Designing an antibody against a Rap1a immunity protein

A lysine stands out from a loop of the target, a Rap1a immunity protein domain-containing protein from Pseudoduganella plicata. In the starting antibody Fv, glutamates and tyrosines surround it. Every structure and binding outcome here is predicted rather than measured.

Target: MTGQRLIHDMKADPRTGHNAVQRERAMGYLDGVMDAGAGTIWCPGRKDIPHELNYEVTDDIALLGPEKLKGNAAQLVLAALAAHYPCKPSRGKQ

Starting design: VH: QVQLQQPGAELVKPGASVKLSCKASGYTFILHYMHWVKQRPGHGLEWIGEILAILDIINYNEKIQKKATLTADKSSSTAFMQLSSLTSEDSAVYYCARELNQGLLDVWGAGTTVTVSS VL: DILLTQSPAILSVSPGERVSFSCRASQSIDSDLHWYQQRTNGSPRLLIKYSSELASGIPSRFSGSGSGTDFTLSINSVESEDIANYYCQQDDSLPYTFGSGTKLEIK

Numbering is sequential along each chain. The lysine is target Lys88, in a loop that continues through Pro89, Ser90 and Arg91. Each trial modifies the current lead, initially the starting design.

Trial 1. Problem: Heavy-chain Leu100, in CDR-H3, grazes target Thr40. Is Leu100 to Phe at least as good as the current lead? Solution: Yes, it is predicted to match it, and the lead stays. Phe also only grazes Thr40, so the ring apparently finds little to use. Heavy-chain Gln102 gains a backbone hydrogen bond with target Lys88.

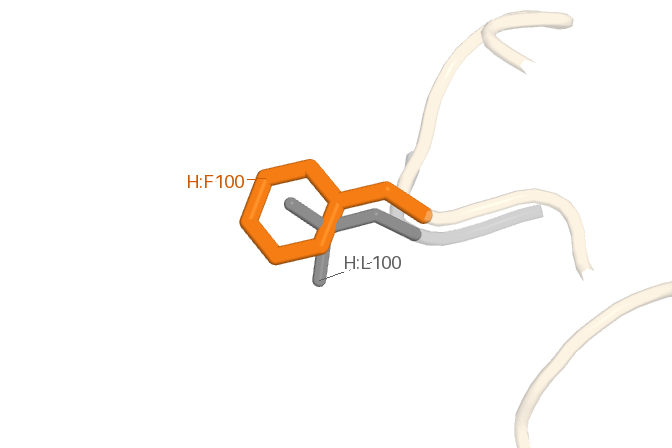
Heavy-chain Leu100 to Phe, with the old side chain gray and the new orange; target residues, blue in these close-ups, are too distant to appear here. Each close-up shows one of several predicted models, with close polar atoms joined by dashes; the text follows the consensus of the predictions, so the two can differ.

Trial 2. Problem: Light-chain Leu94, in CDR-L3, brushes target Pro89 and Arg91. Does Leu94 to Lys weaken the hold? Solution: Yes, the modelled hold is reduced. Lys makes no lasting contact, and new salt bridges from light-chain Asp32 to target Lys88 and light-chain Asp92 to target Arg91 do not compensate. A positive charge probably sits poorly beside this basic loop.

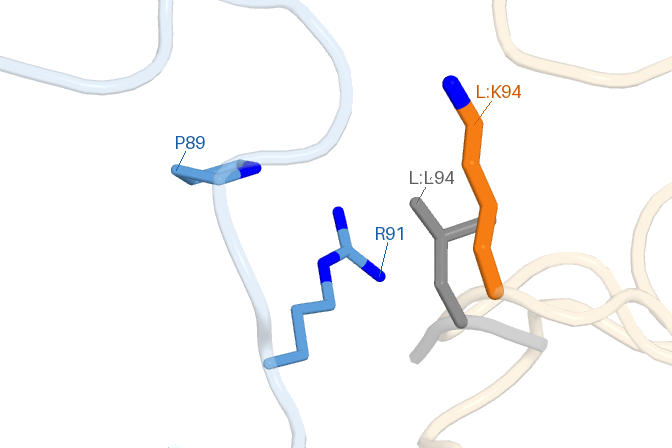
Light-chain Leu94 to Lys, with target Pro89 and Arg91.

Trial 3. Problem: Light-chain Asp92 lightly touches target Pro89. Should we expect Asp92 to Thr to improve binding? Solution: Yes, improvement is predicted, and this becomes the lead. Thr skims target Lys88 and Pro89, while heavy-chain Gln102 gains a backbone hydrogen bond with Lys88. Removing an acid that has no target partner may help the loops settle together.

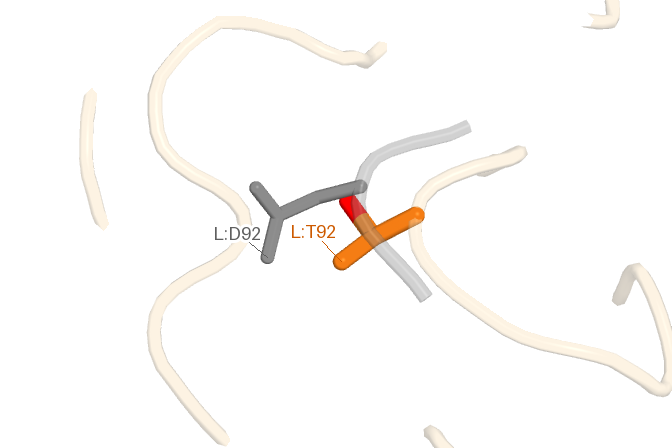
Light-chain Asp92 to Thr, with no target residue close enough to draw.

Trial 4. Problem: Light-chain Thr92 skims target Lys88 and Pro89. Is Thr92 to Ser a good idea or a bad one? Solution: Neither; predicted binding holds steady, and Thr stays. Ser has no persistent target contact, suggesting that losing Asp matters more than gaining threonine's methyl group.

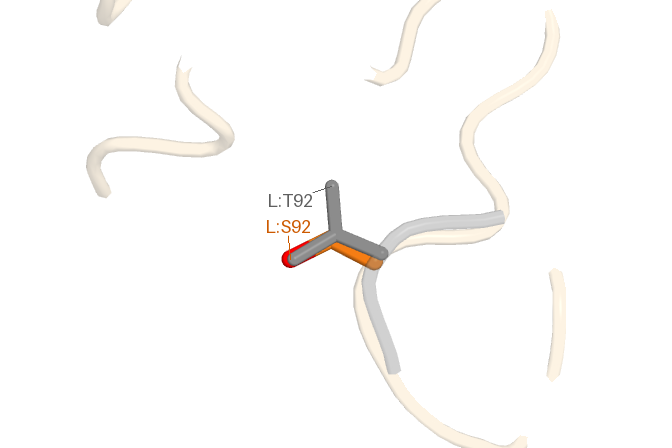
Light-chain Thr92 to Ser, with no target residue in drawing range.

Trial 5. Problem: In the current lead, heavy-chain Tyr33, in CDR-H1, packs against target Arg91. Should Tyr33 to Arg be avoided? Solution: In this setting, yes; predicted binding drops sharply. Arg hydrogen-bonds to the backbone of target Thr40 but gives up the packing against Arg91. With these neighbours, the new bond seems a poor exchange.

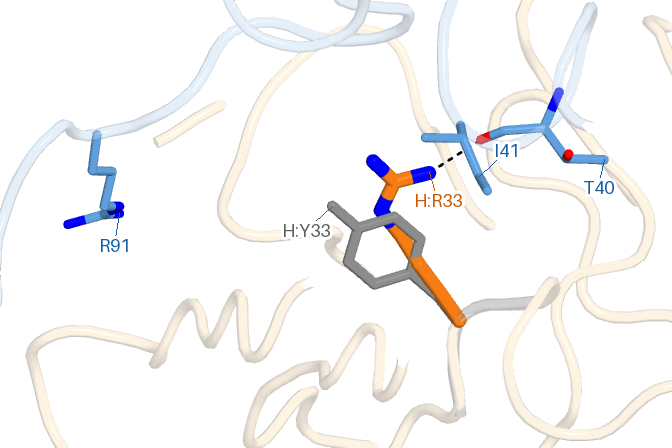
Heavy-chain Tyr33 to Arg, with target Thr40, Ile41 and Arg91.

Trial 6. Problem: In CDR-H2, heavy-chain Glu50 forms a salt bridge with target Arg91, and Leu52 rests against target Ile41. Do Glu50 to Phe and Leu52 to Met together reduce affinity? Solution: Yes, predicted affinity falls steeply, and no reliable binding arrangement emerges. Depriving Arg91 of a countercharge is a plausible cause, but neither mutation is tested alone.

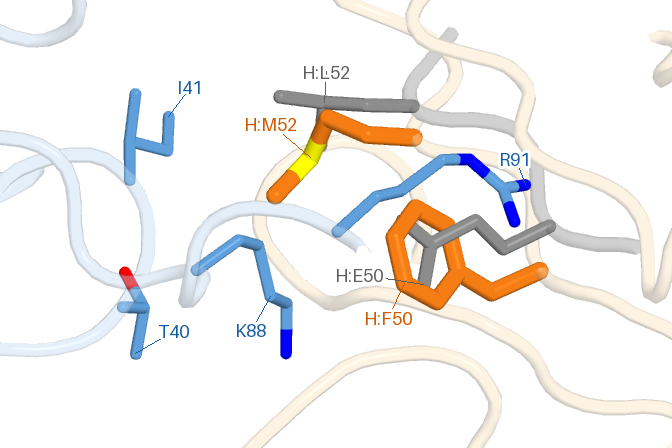
Heavy-chain Glu50 to Phe and Leu52 to Met, with target Thr40, Ile41, Lys88 and Arg91.

Trial 7. Problem: Heavy-chain Leu31 makes a backbone hydrogen bond with target Thr40. Light-chain Asp91 engages target Lys88 through packing, a salt bridge and a backbone hydrogen bond. Does combining Leu31 to Phe with Asp91 to Thr at least equal the lead? Solution: Yes, the prediction is about level, so the lead is unchanged. Phe packs against target Ala36 and Ile41, and Thr brushes target Pro89. The antibody shifts: heavy-chain Tyr33 and Glu50 trade target Arg91 for Lys88, and heavy-chain Glu99 loses its bridge to Arg91. Gains and losses may cancel.

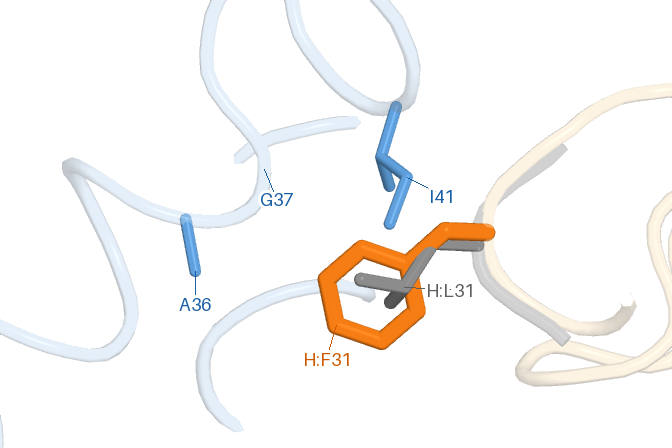
Heavy-chain Leu31 to Phe, with target Ala36, Gly37 and Ile41.

Trial 8. Problem: Heavy-chain Leu31 has its backbone bond with target Thr40, and heavy-chain Tyr33 lies against target Arg91. Does Leu31 to Phe with Tyr33 to Arg loosen the hold? Solution: Yes, the computed hold is much weaker. Phe covers target Ala36 and Ile41, while Arg bonds to the Thr40 backbone but brings its positive charge near Arg91. Phe evidently does not offset the loss seen in trial 5.

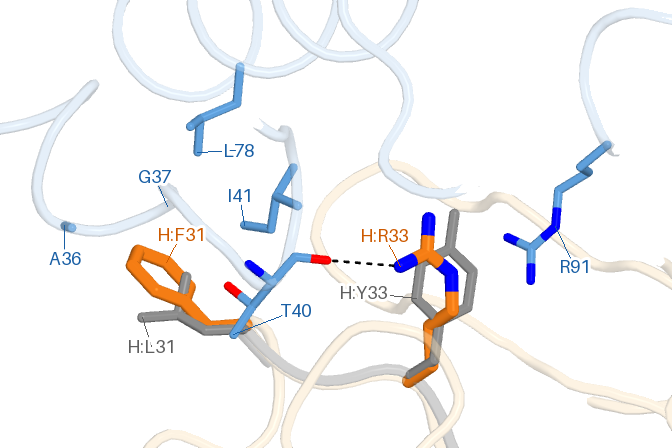
Heavy-chain Leu31 to Phe and Tyr33 to Arg, with target Ala36, Thr40, Ile41 and Arg91.

Trial 9. Problem: Heavy-chain Tyr33 packs against target Arg91. Light-chain Tyr96 hydrogen-bonds to that arginine and leans on target Lys88. Should Tyr33 to Arg with Tyr96 to Leu improve binding? Solution: Yes, improvement is expected, and both mutations enter the lead. Arg33 bonds to the target Thr40 backbone and now packs against Arg91 despite their like charges, while Leu96 meets target Pro89. Lys88 gains a salt bridge with light-chain Asp32 and packs against it and heavy-chain Gln102, losing its backbone bonds with Gln102 and light-chain Asp91, and its packing with Asp91. Only Leu96 separates this design from trial 5, so the smaller residue may let the target loop accommodate Arg33. Leu96 without Arg33 is untested.

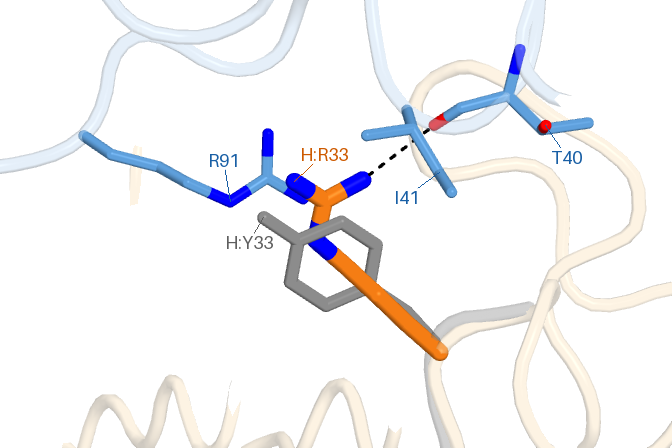
Heavy-chain Tyr33 to Arg, with target Thr40, Ile41 and Arg91.

Trial 10. Problem: Heavy-chain Leu31 now only grazes target Ala36, Thr40 and Ile41. Is Leu31 to Phe alone a good idea? Solution: It makes little predicted difference, and Leu stays. Phe again packs against Ala36 and Ile41, so this patch seems to accept a larger hydrophobic group without rewarding it.

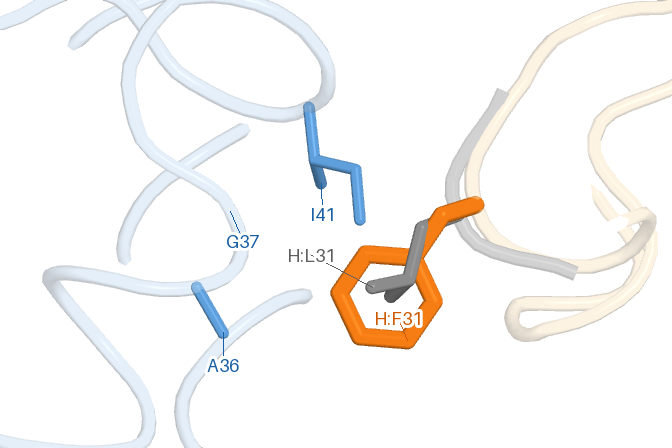
Heavy-chain Leu31 to Phe, with target Ala36, Gly37 and Ile41.

Trial 11. Problem: Heavy-chain Gln102 packs against target Cys43 and Lys88, and heavy-chain Gly103 brushes target Lys88 and Pro89. Should Gln102 to Leu with Gly103 to Ser be avoided? Solution: Yes, predicted binding collapses, leaving no dependable model of the complex. CDR-H3 may need glutamine's polar tip, glycine's flexibility, or both.

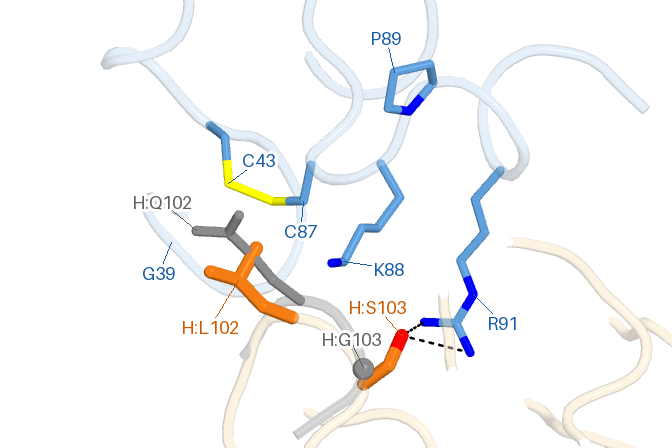
Heavy-chain Gln102 to Leu and Gly103 to Ser, with target Cys43, Lys88 and Pro89.

Trial 12. Problem: Heavy-chain Glu99 forms a salt bridge with target Arg91, and light-chain Asp91 lightly touches target Lys88 and Pro89. Do Glu99 to His and Asp91 to Asn reduce affinity? Solution: Yes, greatly, according to the prediction, which cannot place the antibody with confidence. Both mutations remove negative charge near a basic loop. Losing the Glu99 bridge is the likelier cause, though it is not isolated.

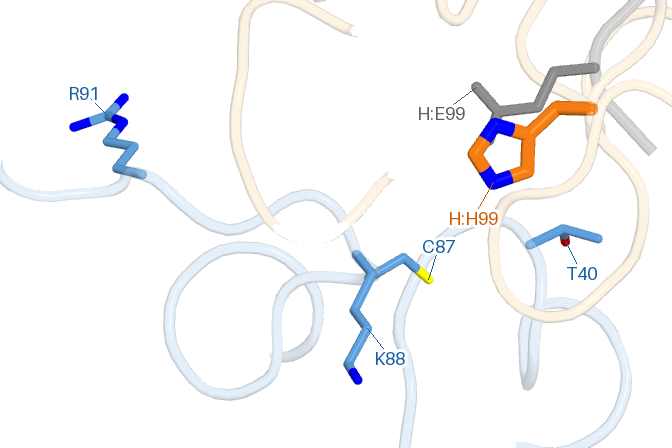
Heavy-chain Glu99 to His, with target Thr40, Cys87, Lys88 and Arg91.

Trial 13. Problem: Heavy-chain Asn59 makes glancing contact with target Arg91. Does Asn59 to Leu reach the standard of the lead? Solution: Yes, it ties in the prediction, and Asn stays. Leu packs against Arg91, but extra contact at this apparently peripheral position seems to add little.

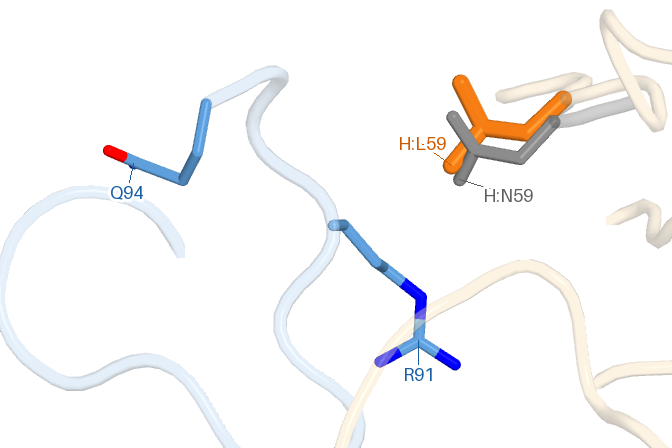
Heavy-chain Asn59 to Leu, with target Arg91 and Gln94.

Trial 14. Problem: Light-chain Asp91 only skims target Lys88 and Pro89. Does Asp91 to Thr alone weaken the hold? Solution: No, the predicted hold becomes firmer, giving a new lead. Thr makes the same light contacts, and heavy-chain Gln102 stops packing against Lys88, so contacts do not explain the gain. Unlike in trial 7, Asp91 has no salt bridge to lose, and shedding an unpaired charge may help.

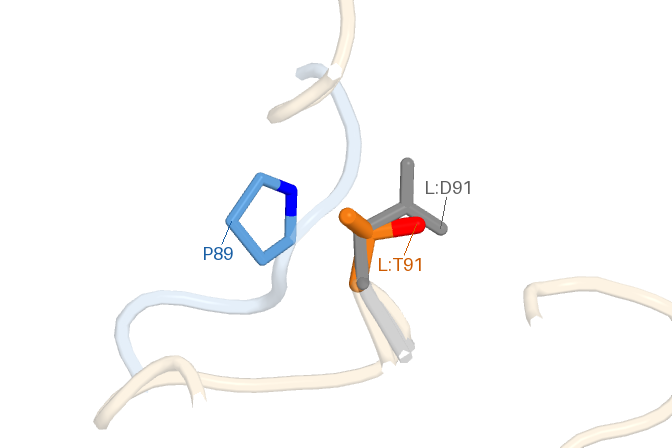
Light-chain Asp91 to Thr, with target Pro89.

Trial 15. Problem: Light-chain Thr92 now shares a backbone-to-backbone hydrogen bond with target Ser90. Should we expect Thr92 to Ser to help? Solution: No, expect no meaningful change; Thr stays. Ser keeps the bond, which needs no side-chain atoms, and light-chain Asp30 gains a salt bridge with target Lys88 without evident benefit.

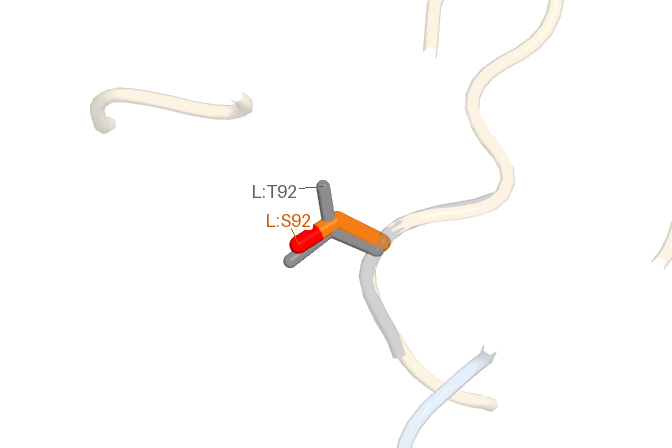
Light-chain Thr92 to Ser, with no target residue near enough to show.

Trial 16. Problem: Heavy-chain Gln102 rests against target Cys43, and light-chain Thr91 brushes target Lys88 and Pro89. Is Gln102 to Tyr with Thr91 to Asp a good idea? Solution: Predicted binding says no: it drops steeply, with no credible docked arrangement. Restoring Asp reverses trial 14, but earlier leads tolerate that residue, so the bulky ring beside Cys43 is the stronger suspect.

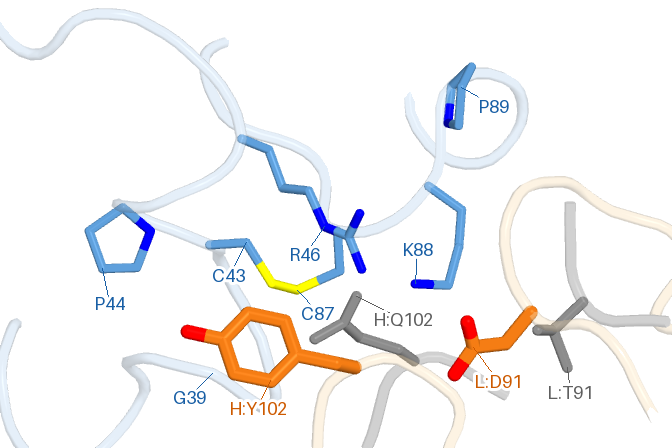
Heavy-chain Gln102 to Tyr and light-chain Thr91 to Asp, with target Cys43, Lys88 and Pro89.

Trial 17. Problem: Heavy-chain Leu55, in CDR-H2, lies against Gln75, Leu78 and Ala79 on a target helix. Should Leu55 to Asp be avoided? Solution: Yes, predicted binding drops. Asp retains only Gln75, and new packing between heavy-chain Leu31 and target Ala36 does not make up the loss. A short, charged side chain probably cannot cover this hydrophobic patch.

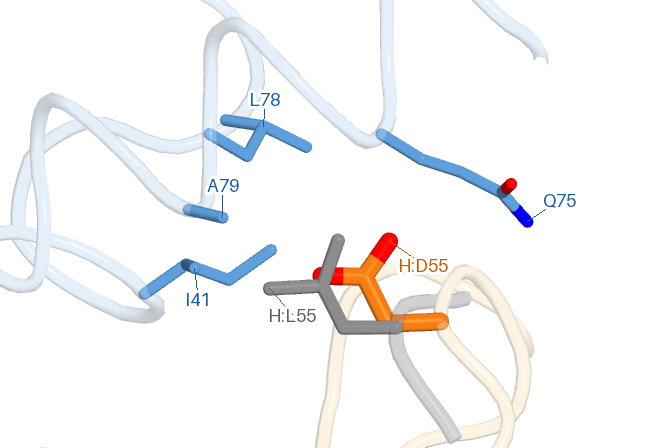
Heavy-chain Leu55 to Asp, with target Ile41, Gln75, Leu78 and Ala79.

The best design is the lead from trial 14, carrying heavy-chain Tyr33 to Arg and light-chain Asp91 to Thr, Asp92 to Thr and Tyr96 to Leu. It is predicted to bind far better than the start, with a confidently modelled interface.

Final design: VH: QVQLQQPGAELVKPGASVKLSCKASGYTFILHRMHWVKQRPGHGLEWIGEILAILDIINYNEKIQKKATLTADKSSSTAFMQLSSLTSEDSAVYYCARELNQGLLDVWGAGTTVTVSS VL: DILLTQSPAILSVSPGERVSFSCRASQSIDSDLHWYQQRTNGSPRLLIKYSSELASGIPSRFSGSGSGTDFTLSINSVESEDIANYYCQQTTSLPLTFGSGTKLEIK

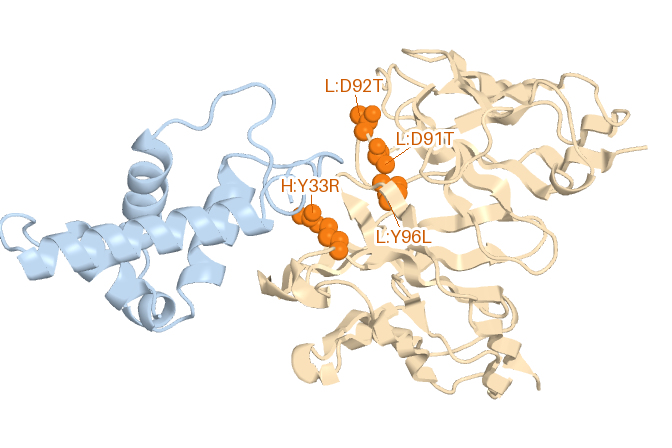
The final complex, with the target pale blue, the binder pale orange and side chains that differ from the start as orange spheres.

The predictions favor acids placed where they pair with the target's basic loop: heavy-chain Glu50 with target Arg91, and light-chain Asp32 with target Lys88. Light-chain positions 91 and 92 do better small and neutral. Light-chain Leu94 and Leu96 cover target Pro89, while the backbones of light-chain residues 92 and 94 bond to target Ser90. Heavy-chain Arg33 reaches the target Thr40 backbone, but is favored only alongside light-chain Leu96.

Elsewhere, the models favor hydrophobic heavy-chain Leu52 against target Ile41 and Leu55 against the target helix, where the backbone of heavy-chain Ile54 bonds to target Gln75. Heavy-chain Asn101 and Gln102 meet target Thr40 and Cys43, respectively.

The predictions discourage Asp at heavy-chain 55 and Lys at light-chain 94. They also suggest preserving heavy-chain Glu50, Glu99, Gln102 and Gly103, although each is changed only as part of a pair. Larger hydrophobic groups at heavy-chain 31, 59 and 100 bring no predicted gain.